Nanobody variants against a phage glutaredoxin domain

The target is the glutaredoxin domain-containing protein of Tinduovirus TIN3: MKITVFTLPDCAPCSQVKADLNTLGLEFEEVPARENRERWESVVARFPSDRKTGLPCTLIEDGDRTNFIVGWYTGYKDAVKRMTNGE

The starting nanobody, numbered sequentially along its chain, was: QVQLVESGGGSVQAGGSLRLSCAASGQTSSIYAMGWFRQAPGKEREGVAALVVSSGRTYYADSVKGRFTVSLDNAKNTVYLQMNSLKPEDTALYYCAAWVNLAPDPSRLILHLYWGQGTQVTVSA

In silico complex, binder last:
Amino acid sequence: MKITVFTLPDCAPCSQVKADLNTLGLEFEEVPARENRERWESVVARFPSDRKTGLPCTLIEDGDRTNFIVGWYTGYKDAVKRMTNGE
Amino acid sequence: QVQLVESGGGSVQAGGSLRLSCAASGQTSSIYAMGWFRQAPGKEREGVAALVVSSGRTYYADSVKGRFTVSLDNAKNTVYLQMNSLKPEDTALYYCAAWVNLAPDPSRLILHLYWGQGTQVTVSA
Repeated sequence: MKITVFTLPDCAPCSQVKADLNTLGLEFEEVPARENRERWESVVARFPSDRKTGLPCTLIEDGDRTNFIVGWYTGYKDAVKRMTNGE
Repeated sequence: QVQLVESGGGSVQAGGSLRLSCAASGQTSSIYAMGWFRQAPGKEREGVAALVVSSGRTYYADSVKGRFTVSLDNAKNTVYLQMNSLKPEDTALYYCAAWVNLAPDPSRLILHLYWGQGTQVTVSA
């Protein structure tokens, strides 16, 4: 299982994402999107949307299972926990 | 849970046409987008075309623009890929994909990606 978090500098929701992942004891790669534009754009292209994709984003890959979370919200930790348990 | 069943693959000569179908079943009310990926031998799986259900907006890989058309019959939860002017380079295993939004608030995106089993398309010179 691989978790990648795309971030911006000075970003309160990014800090909340990282805090929730740390509370769950989950390892993740932090990828600053501005310094990694090609990688960021490649990931965004895999997830069609009617609107511009904002940051932070969390990509969770486990074999063929893929989950993509845009932003942070109060239920974020519970959603991630379900995804890492194969729900 | 969403199940995806592809059909319509086969063999054709270059310049020919095929139409792929993919029927979604299960909890389909949360499907945000449907589309197609493909994987040729020795290559990574790549996006081909996608359609956002609510807006009808479509997306295409540059290599298929003008030749392939994605469409949706929302009443049947079935996405189609019309493939015209086929080339040997289009030979691949074609996978149906559905992006399901798991977010409780529709203004947010939590996208879970479901895959079909794939249908083979072979284009001979």

All structures and binding outcomes here were predicted by computation, not measured.

1. The first variant combined L102Q, P104F and L111S in CDR3. Leu102 grazed the target's Asn67 and Pro104 had no steady partner, while Leu111 packed against target Phe47 and paired its backbone with Phe68. Probably, these mutations left the binder holding the target far less tightly. Gln102 stayed peripheral, Phe104 reached target Arg82, and Ser111 kept the leucine's partners. A small polar serine may cover Phe47 poorly, but the three effects could not be separated.

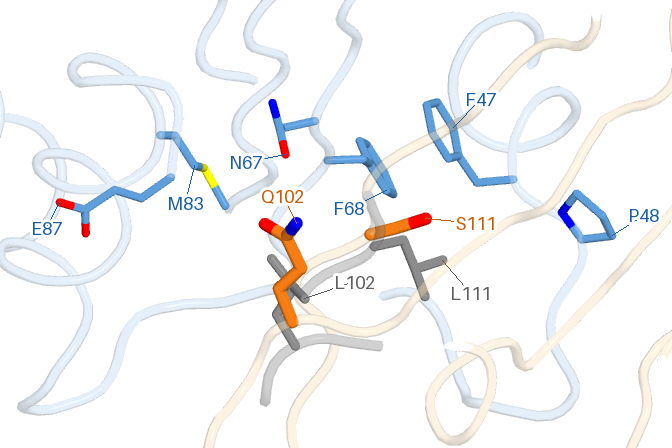
L111S and L102Q near target Phe47, Asn67 and Phe68, with old side chains gray, new ones orange and target residues blue. Each close-up shows one of several predicted models, with close polar atoms joined by dashes; the text goes by what most predictions agree on, which may be fewer bonds.

2. H112L replaced a CDR3 histidine that both packed against and hydrogen-bonded to the target's Asn67. The takeaway from the prediction was that binding deteriorated sharply. Leucine kept the packing but could not make the hydrogen bond, and the binder's Leu109 lost its packing on target Val70. I inferred that position 112 needed a polar group for the asparagine's amide.

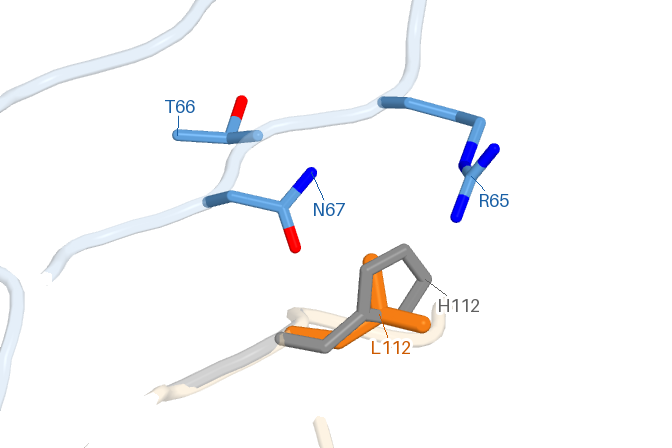
H112L beside target Arg65, Thr66 and Asn67.

3. V52R and R57Y in CDR2 came with L109K in CDR3. Val52 lay against the target's Pro48 and Asp50, Arg57 brushed Ser49 and Asp50, and Leu109 packed on Val70 and paired backbones with it. The computed call was much worse. The binder could not be placed reliably, so there were no new contacts to read. Arginine may have been too large for the valine's space, though any of the mutations could have been responsible.

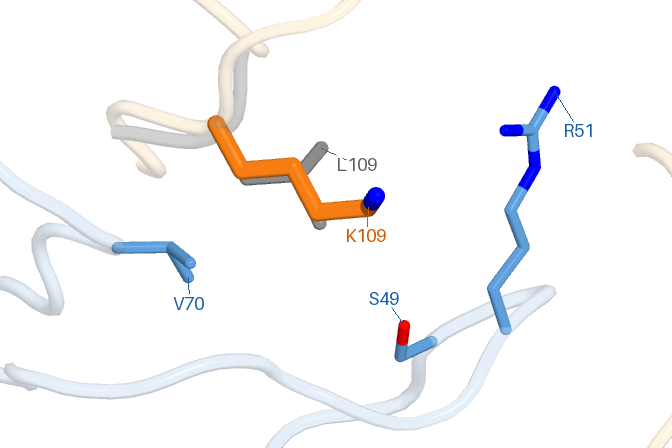
L109K near target Ser49, Arg51 and Val70.

4. I31V shortened a CDR1 residue that had no consistent contact with the target. Predicted engagement remained about steady. Valine made no lasting contact either, so the missing methyl group presumably mattered little, and the starting design remained the parent.

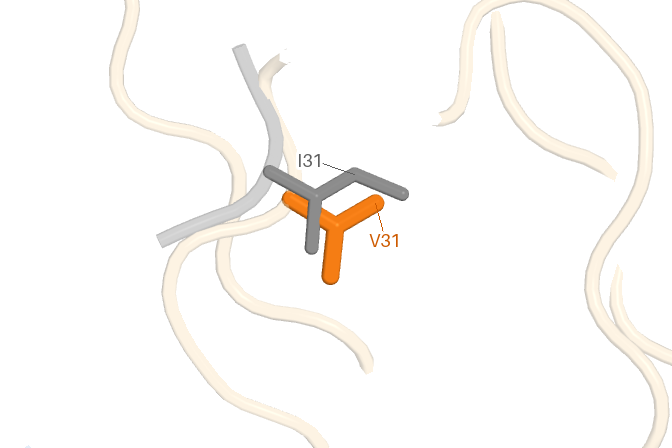
I31V, with no target residue close enough to be drawn.

5. V52I and H112I altered the valine on target Pro48 and Asp50 and the histidine bonded to target Asn67. This variant was expected to lose much of the parent's affinity. No dependable complex emerged. Isoleucine, like leucine, offers no side-chain hydrogen bond at 112, which made that mutation the likelier cause, although it was not tested alone.

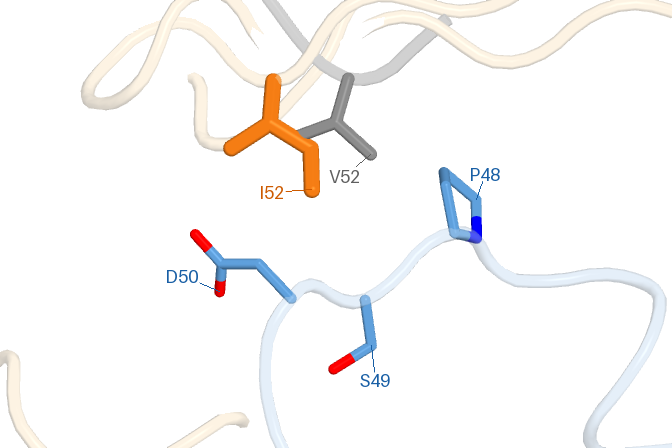
V52I beside target Pro48, Ser49 and Asp50.

6. L111K changed only the leucine that rested on the target's Phe47 and paired with the Phe68 backbone. In the model, it left the binder attached far less tightly. Lysine kept the backbone pairing and packed on both phenylalanines, but the binder's Tyr32 and Val52 lost contacts with target Ser49 and Asp50. A charge beside aromatic rings is costly to desolvate, and it may also have disturbed the fit along the neighboring loop.

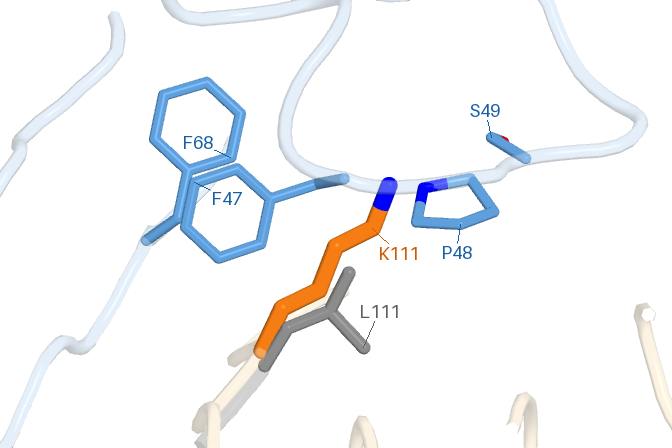
L111K among target Phe47, Pro48, Ser49 and Phe68.

7. S54L, L111Y and H112M were made together. Ser54 in CDR2 hydrogen-bonded to target Asp50, Leu111 sat on Phe47, and His112 bonded to Asn67. The upshot was a steep deterioration in predicted binding. The prediction settled on no reliable arrangement. Removing polar partners for Asp50 and Asn67 while enlarging the side chain at 111 offered several explanations, none isolated.

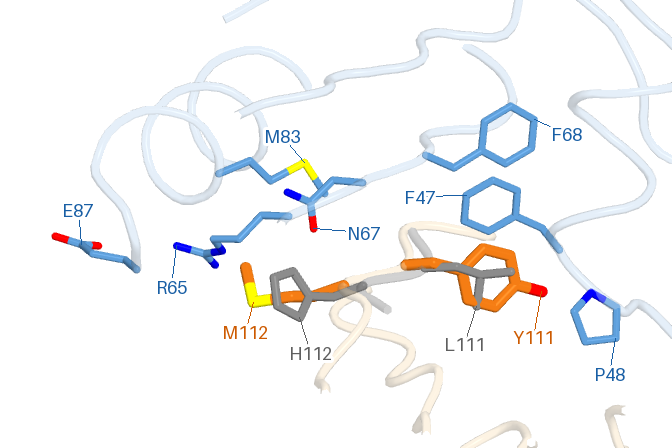
L111Y and H112M near target Phe47, Arg65, Asn67 and Phe68.

8. R108Q and L109R changed adjacent CDR3 residues. Arg108 packed against the target's Tyr73, and Leu109 met Val70 through both side chain and backbone. Here the computed call was better, and the variant became the parent. Gln108 still lay on Tyr73. Arg109 kept the Val70 contacts, packed along target Arg51, and hydrogen-bonded to Ser49, Thr53 and the Lys52 backbone. Its long stem and guanidinium tip seemed to suit this polar loop despite the like charge of Arg51, though R108Q may have contributed too.

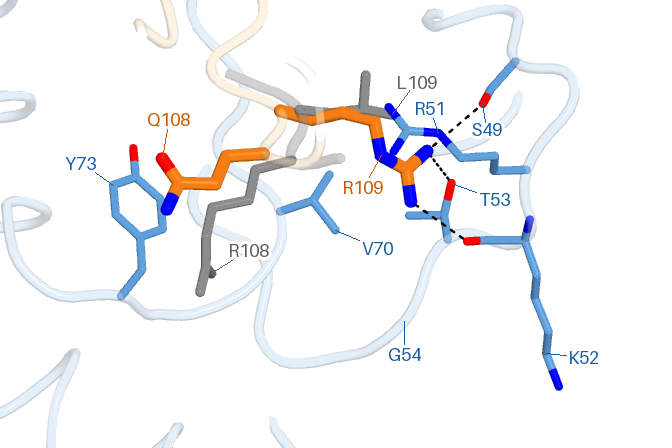
L109R and R108Q with target Ser49, Arg51, Lys52, Thr53, Val70 and Tyr73.

9. S55H, L102I and I110L were tried on this new parent. Ser55 in CDR2 hydrogen-bonded to target Asp50, Leu102 skimmed Asn67, and Ile110 packed against Ile69, Tyr73 and Met83. Modelled engagement faded badly. His55 merely leaned on Asp50, Ile102 stayed marginal, and Leu110 no longer packed on Tyr73. Either the lost hydrogen bond or the altered branching at 110 could have explained the drop.

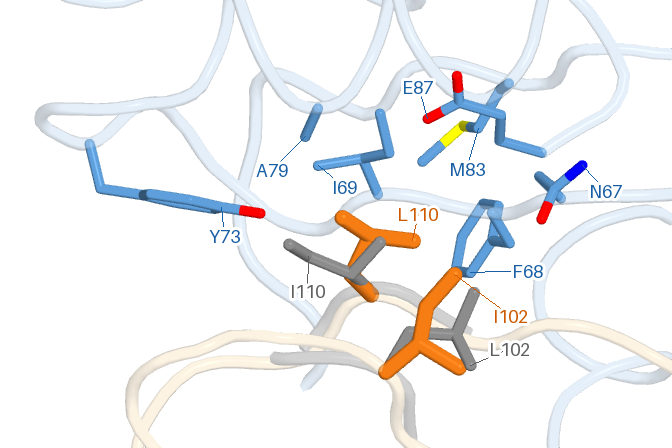
I110L and L102I near target Asn67, Ile69, Tyr73 and Met83.

10. Y32F, R109I and H112R came next. In this parent, Tyr32 of CDR1 only brushed target Phe47 and Pro48, Arg109 bonded into the loop from Ser49 to Thr53, and His112 held Asn67. The variant was predicted to keep roughly the parent's affinity and was not carried forward. Phe32 packed on target Pro48 and Ser49, Ile109 retained only Val70, and Arg112 kept a bond to Asn67 while reaching the Glu87 backbone. Gains and losses may have cancelled.

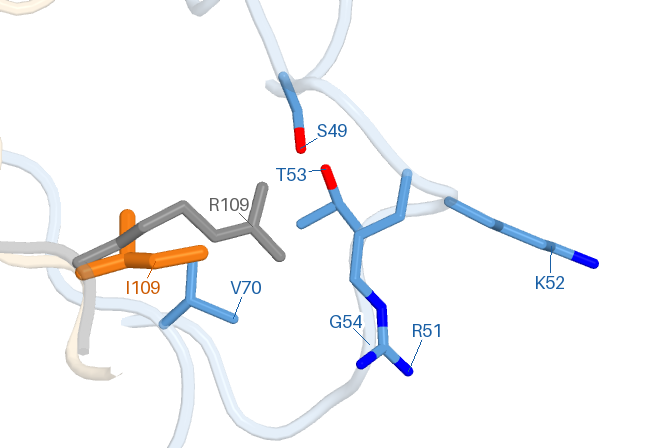
R109I beside target Ser49, Arg51, Thr53 and Val70.

11. V52I and S54R altered CDR2, where Val52 packed on target Pro48 and Ser54 now made only glancing contact with Asp50. Probably, the pair left the binder holding on about as tightly, and the parent stayed. Ile52 spread across target Pro48, Ser49 and Asp50, whereas Arg54 found no stable partner. This apparent tolerance of isoleucine pointed further toward H112I as the problem in variant 5.

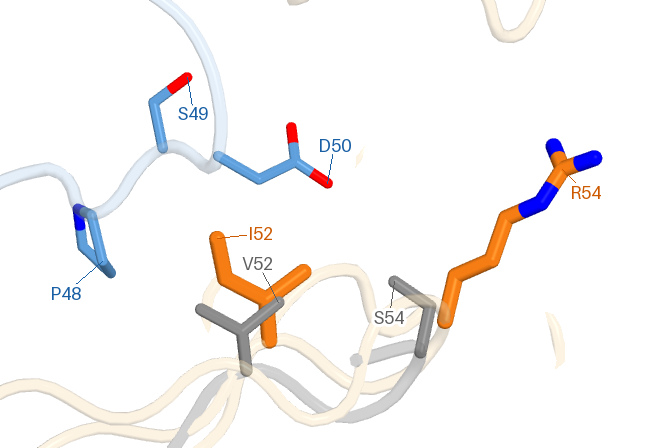
V52I and S54R by target Pro48, Ser49 and Asp50.

12. W99Q replaced the CDR3 tryptophan that packed on the target's Phe47 and Pro48 and hydrogen-bonded to the Arg46 backbone. The takeaway was that computed binding deteriorated severely. Glutamine preserved the hydrogen bond and the Phe47 contact but lost Pro48. The broad indole surface, well suited to lying against a proline ring, was presumably what the hydrogen bond alone could not replace.

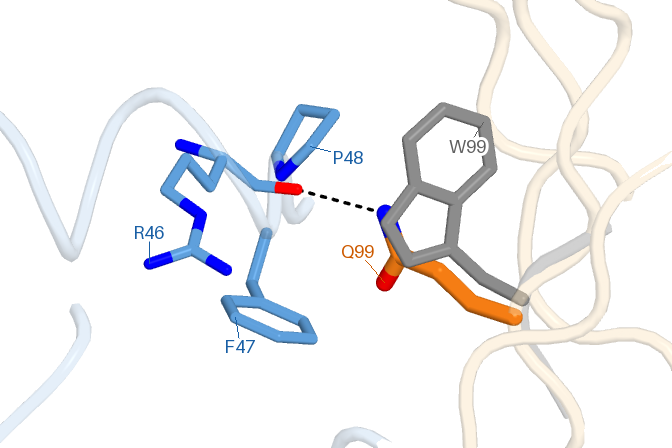
W99Q against target Arg46, Phe47 and Pro48.

13. H112R was now made alone, replacing the histidine bonded to target Asn67. The predicted call was better, and this became the parent. Arginine kept the Asn67 hydrogen bond, packed along target Arg65 despite their like charges, and bonded to the backbone of Glu87. The binder's Tyr32 also regained a bond to the target's Asp50 backbone. Greater reach with a polar tip probably explained the gain, and the result suggested that Y32F and R109I together had offset it in variant 10.

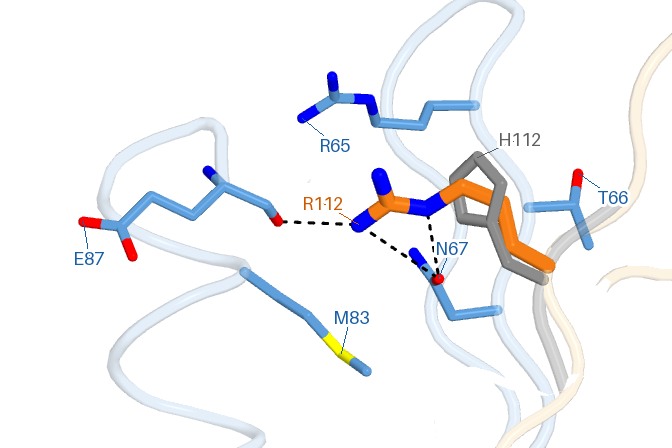
H112R with target Arg65, Asn67 and Glu87.

14. R57H, R109H and R112E replaced Arg57, at the fringe of target Ser49 and Asp50, Arg109, bonded to Ser49, Lys52 and Thr53, and Arg112, bonded to Asn67 and Glu87. Predicted engagement fell away sharply. His57 gained a hydrogen bond to target Asp50 and Glu112 formed a salt bridge with Arg65, but His109 kept only Val70, and the bonds to Asn67 and Glu87 disappeared. Charge pairing apparently could not make up for the lost hydrogen-bond networks.

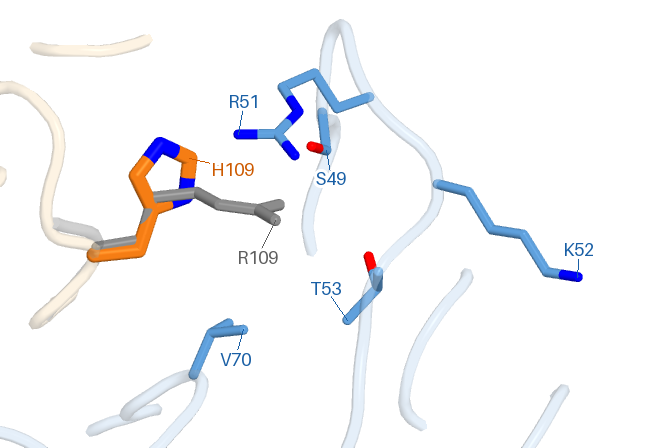
R109H near target Ser49, Arg51, Lys52, Thr53 and Val70.

15. I110T, L111P and R112H changed consecutive CDR3 residues that met target Ile69 and Tyr73, Phe47 and Phe68, and Asn67 and Glu87, respectively. The variant was expected to suffer a large loss of affinity. Its position on the target could not be established. Proline lacks the amide hydrogen used in strand pairing and may have broken the link to Phe68, while the other mutations reduced hydrophobic surface and undid H112R.

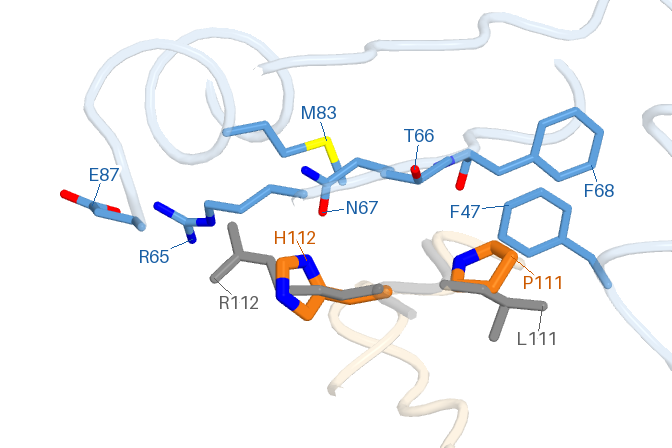
R112H and L111P near target Phe47, Asn67, Phe68 and Glu87.

16. S30G and Y32T in CDR1 accompanied Y59K in CDR2. Ser30 had no steady contact, Tyr32 engaged target Ser49 and the Asp50 backbone, and Tyr59 packed on Pro48 and bonded to the Ser49 backbone. Probably, these mutations left the binder gripping more tightly, and all were kept. Neither Gly30 nor Thr32 held a target contact, while Lys59 bonded to the backbone of target Ala45. The binder's Ala33 now packed on Pro48, Arg109 on Arg51 and Leu111 on Phe68. Removing the tyrosines may have let the surfaces settle closer, but no single mutation could be credited.

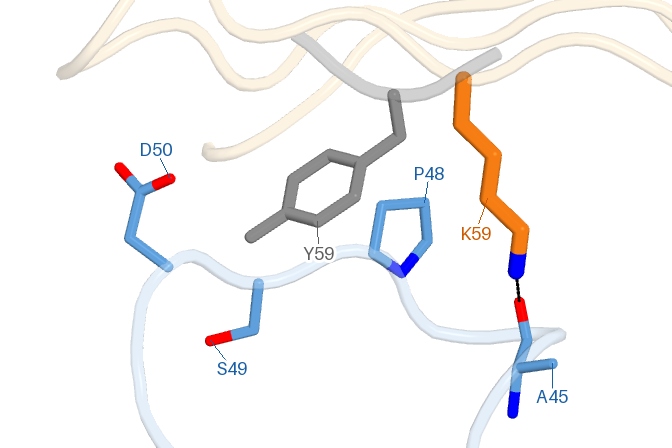
Y59K near target Ala45, Pro48, Ser49 and Asp50.

Variant 16 was the best overall, with a confidently modelled interface and far better predicted binding than the start. It carried S30G, Y32T, Y59K, R108Q, L109R and H112R: QVQLVESGGGSVQAGGSLRLSCAASGQTSGITAMGWFRQAPGKEREGVAALVVSSGRTKYADSVKGRFTVSLDNAKNTVYLQMNSLKPEDTALYYCAAWVNLAPDPSQRILRLYWGQGTQVTVSA

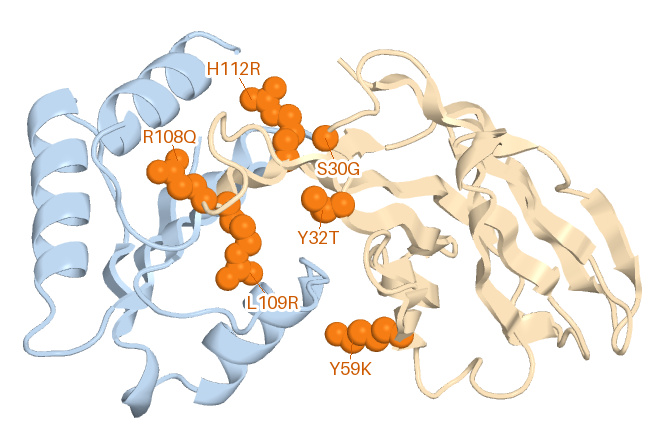
The final complex, with the target pale blue, the binder pale orange and side chains that differ from the start as orange spheres.

The predictions favored a CDR3 that paired as a strand with the target, joining binder positions 109, 111 and 113 to Val70, Phe68 and Thr66. They favored hydrophobic side chains beside that pairing: Trp99 over target Phe47 and Pro48, Leu111 on Phe47 and Phe68, and Ile110 on Ile69. Long hydrogen-bond donors suited the flanks, with Arg109 reaching the loop from Ser49 to Thr53 and Arg112 reaching Asn67 and Glu87, even beside target arginines. In the final CDR2, Val52 packed on the target's Pro48 loop, while Ser54, Ser55 and a salt bridge from Arg57 held Asp50. The tyrosines at 32 and 59 appeared dispensable when replaced together.

The predictions argued against trading Trp99 for a smaller polar residue, placing a charge at 111, or putting a purely hydrophobic side chain at 112. Serine, tyrosine or proline at 111 and glutamate at 112 also looked unpromising, although these were tried only alongside other mutations.